# Side-chain swaps in a nanobody against oxalate decarboxylase OxdD

The target was archaeal oxalate decarboxylase OxdD: MRVNQIENGLDLTKDAQNMAAIYDTSLEPGKGIELHFHPELEEIYYVLSGYGIMTIGDEKQEISRYDVVYIPELAPHTLFNSGNVPLRFITLSVKVKRDQRKF

The starting binder was a nanobody, numbered sequentially along its chain: QVQLVESGGGLVQAGGSLRLSCAASGRVSDSFVYGWYRQAPGKQRELVAAIVSKGYTAYGDFVKGRFTISRGNAKNTVYLQMNSLSVEDTAVYYCAALDPSLYSSVTLRPSSFDYWGQGTQVTVSS

Predicted starting complex, target first:
Amino acid sequence: MRVNQIENGLDLTKDAQNMAAIYDTSLEPGKGIELHFHPELEEIYYVLSGYGIMTIGDEKQEISRYDVVYIPELAPHTLFNSGNVPLRFITLSVKVKRDQRKF
Amino acid sequence: QVQLVESGGGLVQAGGSLRLSCAASGRVSDSFVYGWYRQAPGKQRELVAAIVSKGYTAYGDFVKGRFTISRGNAKNTVYLQMNSLSVEDTAVYYCAALDPSLYSSVTLRPSSFDYWGQGTQVTVSS
């Protein structure tokens, strides 16, 4: 069993088979995450407080406290703090296994 | 090496439609990401549309549902269907590509793309 205290995140790739990372992110009002996508990772965002506009592909939805957002591998996504307080959320990133043969 | 060749640009009246094509050749794969960027005189290149594998897409905010990016039946061709064109859409349109296989995260900005076509002019007259 490992117990870690972290400030912003933990890289899990050395210890976990599939888990890649966990992050605790806070975005100030009017700030956001630039539009991007992840090869070979899928993610969730779990909102702890605040309000945001989540875009995944061509879908757009307002999110807030206790919402969980699933972000598939390769899906372009962005998040914007649309509110007046910090938007705080947890990201869990998980490796998507590929069918790879050894030998 | 990858080469990209755009076609389908030209002059069109406001409210009209155009379909741009991009033919990719060379060392491409199914995982390649393709994008359309545009640049008006005196402005920076901006994202019009991108298509990732499995058909995920992204669009610049100014598109507002007017444009559609798609792949052809041959995986080496990418299209941009442009509807309801206005004078503000006048620009050089570029096809771009990248191989995402070495990255854990890819931002959809021009600097992330390794390969570029020479561009095709789209001119919208009022």
């Amino acid at each position: 069993m490992r117990v870690n205290q972290i400030e912003n995140g933990l890289d899990l790739t050395k210890d976990a088979q599939n888990m890649a990372a966990i992050y605790d992110t806070s975005l100030e009002p009017g700030k956001g995450i630039e539009l991007h996508f992840h090869p070979e990772l899928e993610e969730i965002y779990y909102v702890l407080s605040g309000y945001g506009i989540m875009t995944i592909g061509d879908e757009k939805q307002e999110i807030s406290r206790y919402d969980v957002v699933y972000i598939p591998e390769l899906a372009p996504h962005t998040l914007f703090n649309s509110g007046n307080v910090p938007l705080r959320f947890i990201t869990l990133s998980v490796k998507v296994k590929r069918d790879q043969r050894k030998f | 090496q990858v080469q990209l060749v755009e076609s389908g640009g030209g002059l069109v009246q406001a409210g009209g439609s155009l379909r741009l094509s991009c033919a990719a050749s060379g060392r491409v794969s199914d995982s390649f990401v393709y994008g359309w960027y545009r640049q008006a005189p005196g402005k920076q290149r901006e994202l019009v549309a991108a298509i990732v594998s499995k058909g995920y897409t992204a669009y610049g905010d100014f598109v507002k549902g007017r444009f559609t990016i798609s792949r052809g039946n041959a995986k080496n061709t990418v299209y941009l269907q442009m509807n309801s064109l206005s004078v503000e859409d006048t620009a050089v349109y570029y096809c771009a590509a990248l191989d995402p296989s070495l990255y854990s995260s890819v931002t959809l900005r021009p600097s992330s793309f390794d390969y570029w076509g020479q561009g095709t002019q789209v001119t919208v007259s009022s």

Every verdict on binding is a prediction from a modelled interface, with structures and outcomes alike computed rather than measured.

## Step 1: S104Y+L108I

With S104Y+L108I adopted in CDR3, the target was predicted to be held more tightly. Y104 kept the serine's backbone hydrogen bond to target H38 and added packing against target L41. I108, like the leucine, formed a backbone-to-backbone hydrogen bond with target L35 and lay against target L35, F37 and P76. Binder K54 also gained a salt bridge to target E73. The tyrosine's extra surface plausibly helped, but neither swap was tested alone. Both were carried forward into the parent, the best design so far.

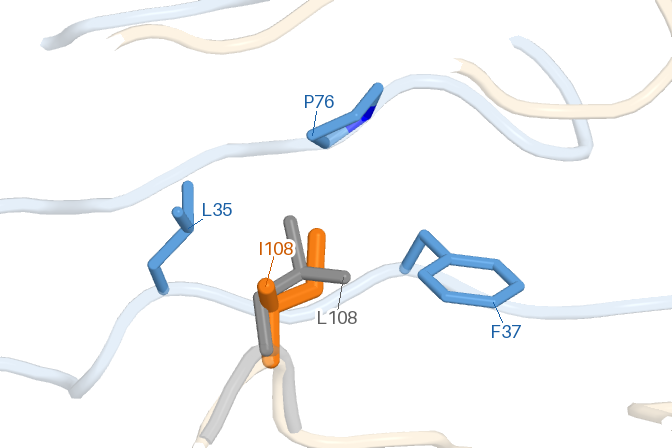
L108I beside target L35, F37 and P76, with the old side chain in gray, the new one in orange and target residues in blue. Throughout, dashed lines are the polar contacts of just the one model drawn; the text goes by what most predictions agree on, which may be fewer bonds.

## Step 2: A58V+I108Q

The A58V+I108Q variant was predicted to associate far less readily than the parent and was dropped. In CDR2, V58 touched target L35 and P76 as alanine had. Q108 still touched target L35 but lost the backbone hydrogen bond, along with the packing against target F37 and P76. A polar amide probably suited this nonpolar patch poorly, although the valine may have shared the blame.

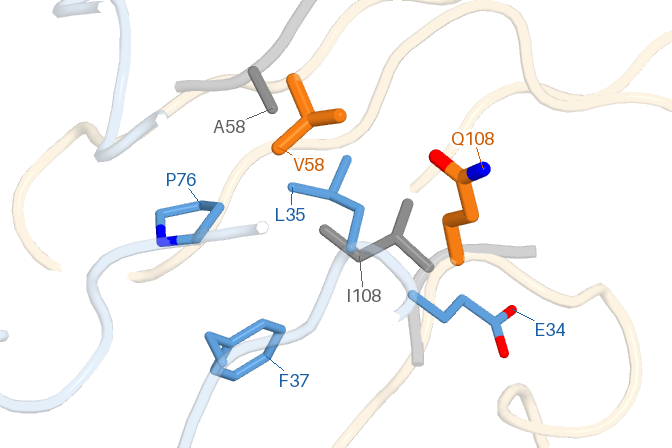
A58V+I108Q with target E34, L35, F37 and P76.

## Step 3: V106L

V106L, in CDR3, amounted to a downgrade in predicted binding, so valine stayed. V106 had paired its backbone with that of target F37 while resting against target F37 and P39. Leucine preserved the hydrogen bond and the ring contact but lost P39, and binder P100 shifted from target F37 to P39. Since both side chains are hydrophobic, shape seemed to matter here.

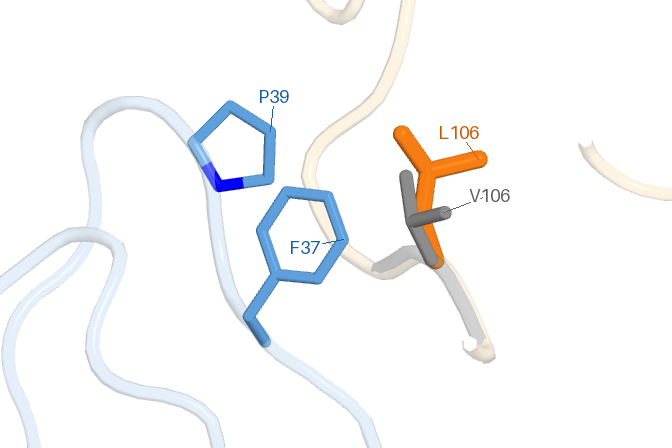
V106L with target F37 and P39.

## Step 4: I108R

Following I108R, predicted binding was greatly reduced, and the parent was retained. The variant could not be placed reliably on the target, leaving no new contacts to interpret. Isoleucine had sat among target L35, F37 and P76, where a long, charged side chain would presumably find little to compensate for shedding its water.

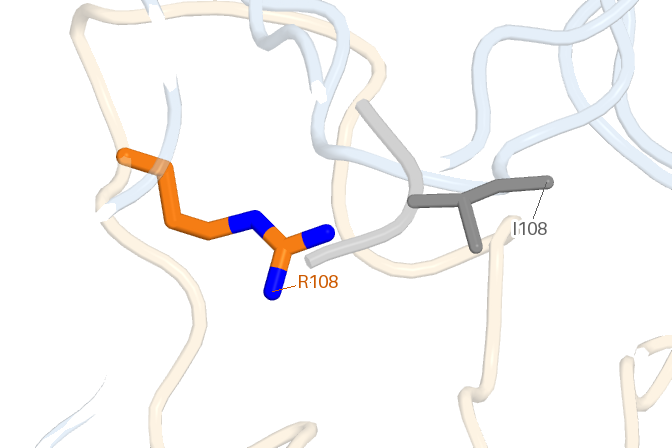
I108R, with the parent superimposed on the variant's pose.

## Step 5: V106S

Had V106S been adopted, the expected hold on the target would have been far weaker. No dependable bound arrangement emerged. Serine can make the same backbone hydrogen bonds as valine, so the likelier cost was the loss of nonpolar surface against target F37 and P39.

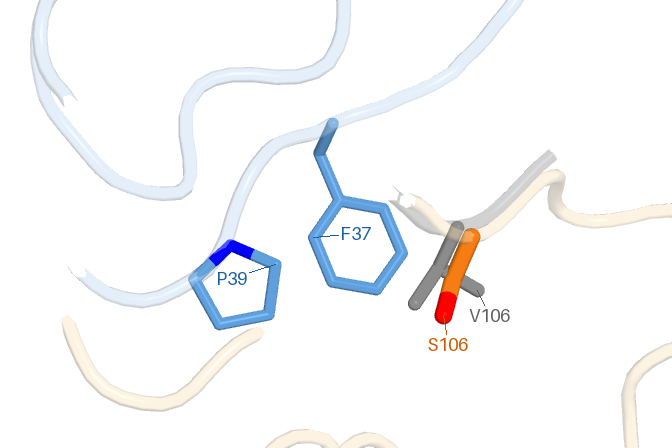
V106S beside target F37 and P39.

## Step 6: V33Y+K54Y

The V33Y+K54Y variant was computed to associate much less readily than the parent and was discarded. V33, in CDR1, had rested on target F37. K54, in CDR2, had formed a salt bridge with target E73 and touched target L74, though it lay near the like charge of target R98. The variant's position on the target was too uncertain to read. A bulky tyrosine may have crowded F37, but the two swaps could not be separated.

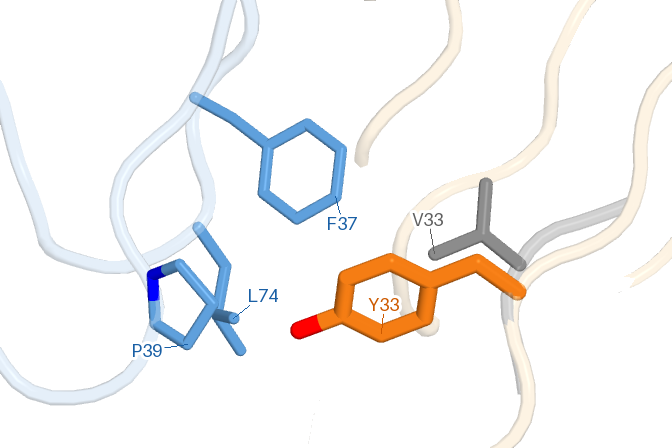
V33Y with target F37, P39 and L74.

## Step 7: Y56W

Y56W, in CDR2, proved an upgrade to predicted binding and entered the parent. Tyrosine had covered target L74, A75 and P76. Tryptophan kept these and extended to target I56, G57 and P72. Its larger ring system apparently spanned this mostly nonpolar surface well enough to outweigh the contacts that binder V52 and I108 lost with target P76.

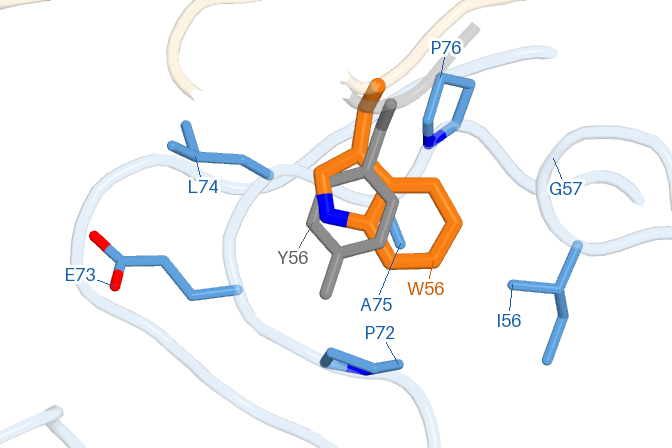
Y56W with target I56, G57, P72, L74, A75 and P76.

## Step 8: A58K

After A58K, modelled binding was reduced, and alanine was kept. A58 had touched only target P76 in this parent. Lysine also reached target L35 and G57 and formed a salt bridge with target D58, to which binder Y59 gained a backbone hydrogen bond. These additions did not explain the decline. One possibility is that confining a flexible, charged side chain cost more than the contacts returned.

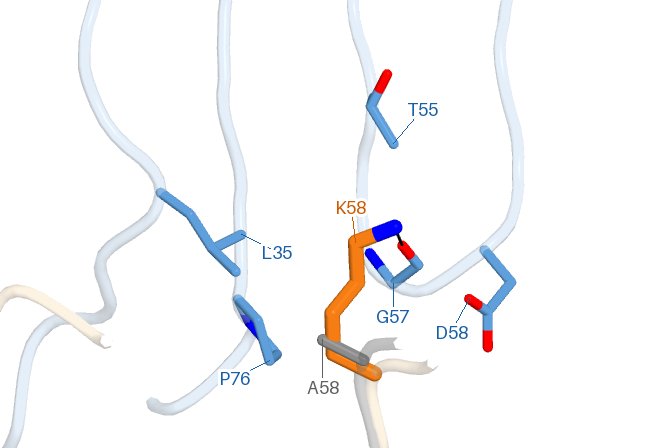
A58K with target L35, T55, G57, D58 and P76.

## Step 9: L98A

With L98A in CDR3, the target was expected to be held about as tightly as before, and the parent stood. Leucine had only grazed target F37, and alanine made no persistent contact. The leucine side chain therefore seemed to contribute little to the interface.

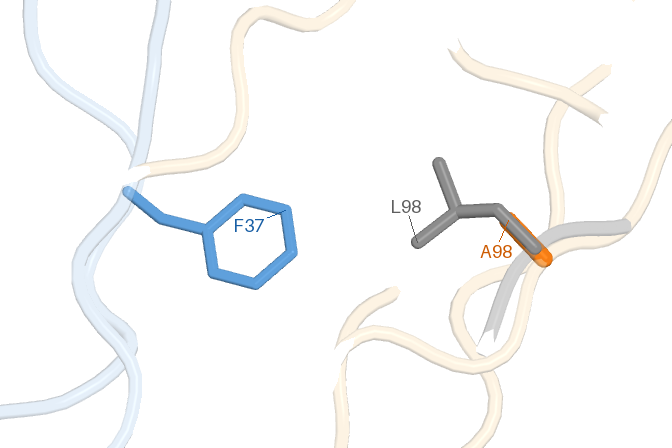
L98A with target F37.

## Step 10: L98E

The L98E variant was predicted to associate less readily than the parent and was set aside. Glutamate, like alanine, gave up the marginal contact with target F37 and found no lasting partner, so contacts alone did not account for the difference. Its negative charge may have been unfavorable near the nonpolar ring.

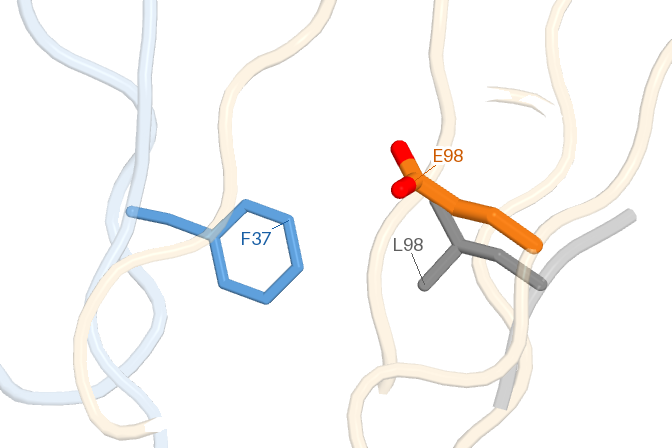
L98E with target F37.

## Step 11: K54M+W56I

K54M+W56I represented a large downgrade in predicted binding and was not kept. Neither lysine nor methionine at binder position 54 engaged the target consistently. The new isoleucine retained target L74 and P76 but gave up target I56, G57, P72 and A75. That shrunken footprint was a plausible cause, although an effect of the methionine could not be excluded.

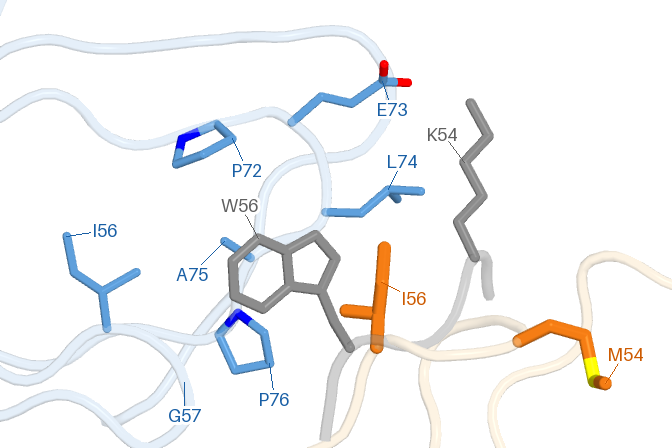
K54M+W56I with target I56, G57 and the loop from P72 to P76.

## Step 12: Y103F+T107Q

Following Y103F+T107Q in CDR3, computed binding was essentially unaltered, and the parent remained. Either aromatic ring at binder position 103 merely brushed target P39, while Q107 exchanged the threonine's contact with target E34 for one with target H36. Both positions appeared tolerant of these swaps, unless opposing effects had cancelled.

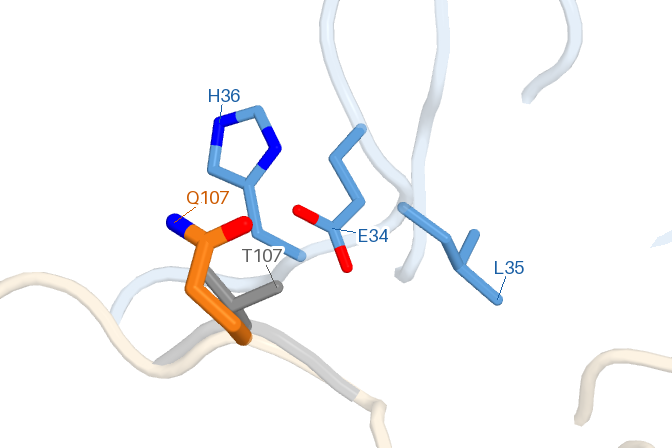
T107Q with target E34, L35 and H36.

## Step 13: K54R+L102G

With K54R+L102G in place, the target was predicted to be held more tightly, and the variant became the parent. Neither position made a sustained target contact before or after. The only gain was elsewhere, between binder Y104 and target T13. Glycine may have let CDR3 settle differently, or arginine may have suited the acidic residues of the target, but the contacts established neither explanation.

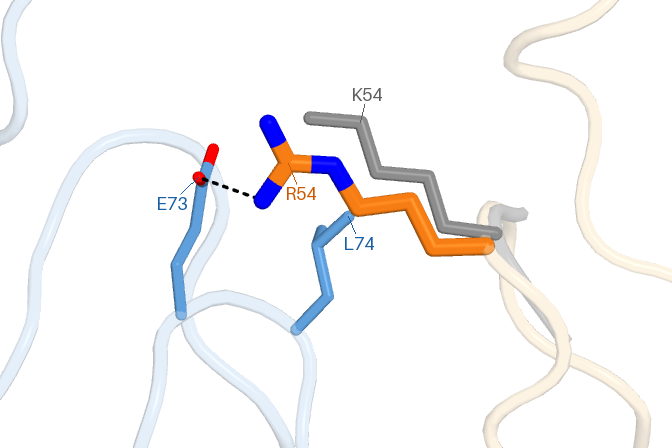
K54R with target E73 and L74.

## Step 14: V106A+R109L

The V106A+R109L variant was modelled as associating far less readily than the parent and went no further. A106 kept the backbone pairing and packing with target F37 but no longer reached target P39. Further along CDR3, L109 lay against target E34 without the arginine's salt bridge, and binder T107 moved from target E34 to H36. The lost packing, the lost charge pair or both could have been responsible.

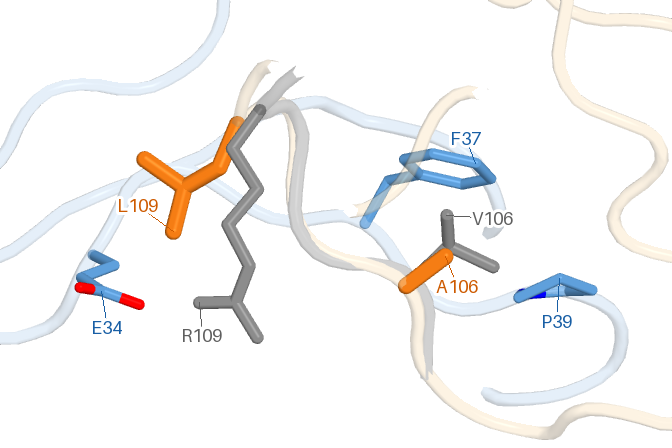
V106A+R109L with target E34, F37 and P39.

## Step 15: V52I+L98Y

V52I+L98Y counted as a severe downgrade in predicted binding, leaving the parent in place. In CDR2, I52 kept the valine's contacts with target F37 and L74 and added target P76, while Y98 skimmed target F37 as leucine had. Binder A58 lost its contact with target L35. Such modest changes did not explain so large a decline, though extra bulk around F37 might have strained the fit.

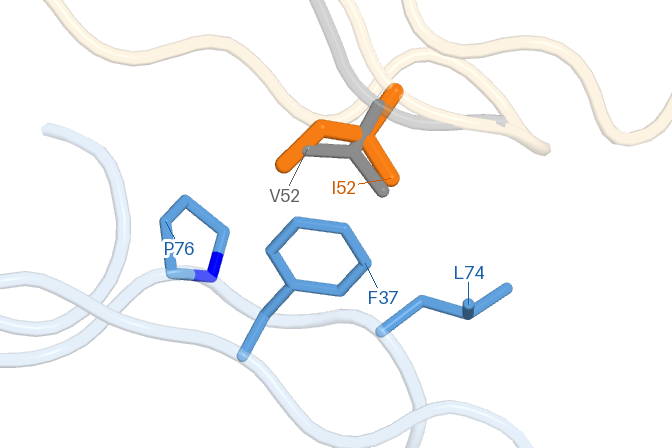
V52I with target F37, L74 and P76.

## Step 16: V106S

Following V106S, now made in the newer parent, predicted binding was again sharply reduced, and valine was retained. This time the contacts could be read. Serine preserved the backbone hydrogen bond and packing with target F37 but lost target P39. Leucine and alanine had lost the same contact, which suggested that valine's compact, branched shape was suited to touching both residues at once.

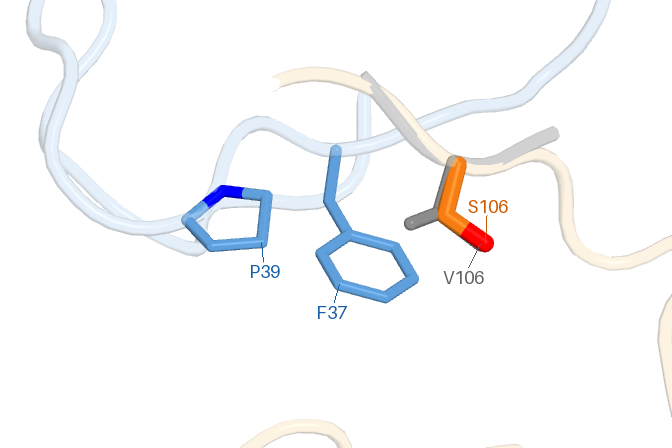
V106S with target F37 and P39.

## Step 17: W56Y+Y104D

Had W56Y+Y104D been adopted, the predicted hold on the target would have been weaker. Y56 withdrew from target I56, G57 and P72. D104 kept the backbone hydrogen bond to target H38 but lost the tyrosine's packing against target T13, E40 and L41. The decline agreed with the earlier advantage of tryptophan, while the aspartate's own share remained unresolved.

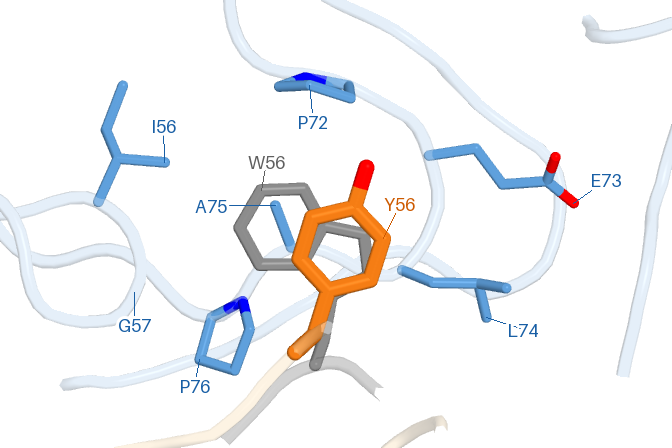
W56Y with target I56, G57, P72, L74, A75 and P76.

## K54R+Y56W+L102G+S104Y+L108I

The best design overall was the parent formed in step 13, which combined the swaps of steps 1, 7 and 13. It was predicted to bind far better than the starting nanobody, through a confidently modelled interface.

Its sequence was: QVQLVESGGGLVQAGGSLRLSCAASGRVSDSFVYGWYRQAPGKQRELVAAIVSRGWTAYGDFVKGRFTISRGNAKNTVYLQMNSLSVEDTAVYYCAALDPSGYYSVTIRPSSFDYWGQGTQVTVSS

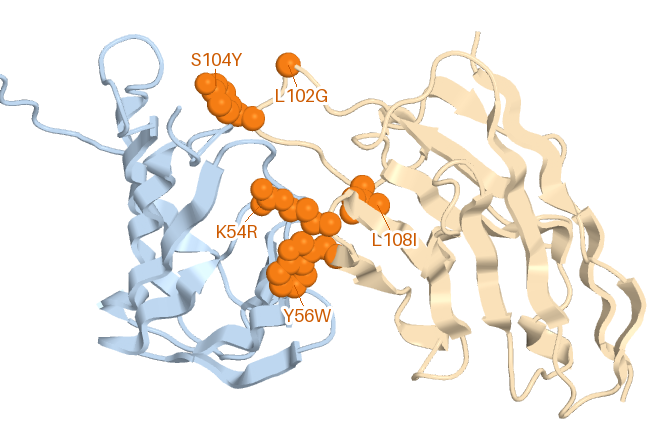
The whole final complex, with the target in pale blue, the binder in pale orange and the side chains that differ from the start as orange spheres.

The predictions favored a binder that paired its CDR3 backbone with target L35 and F37 and surrounded them with closely fitting nonpolar side chains. Binder position 106 called for valine, which reached both target F37 and P39. Position 108 suited a branched hydrophobic residue, with isoleucine carried forward. Binder V33, V52, A58 and P100 completed this nonpolar core.

On either side, the favored design placed aromatic residues. Binder W56 spread from target I56 and G57 to the P72 to P76 loop, and Y56W was the only improvement isolated as a single swap. Binder Y104 covered target T13, E40 and L41. The design also retained the salt bridge from binder R109 to target E34, and carried R54 and G102, which helped as a pair without steady contacts of their own.

The predictions disfavored serine or leucine at binder position 106, and the charged residues tried at positions 58, 98 and 108. With less certainty, because the swaps came in pairs, they also argued against alanine at 106, glutamine at 108, isoleucine at 56 and added bulk around target F37. Additional contacts alone did not ensure better predicted binding.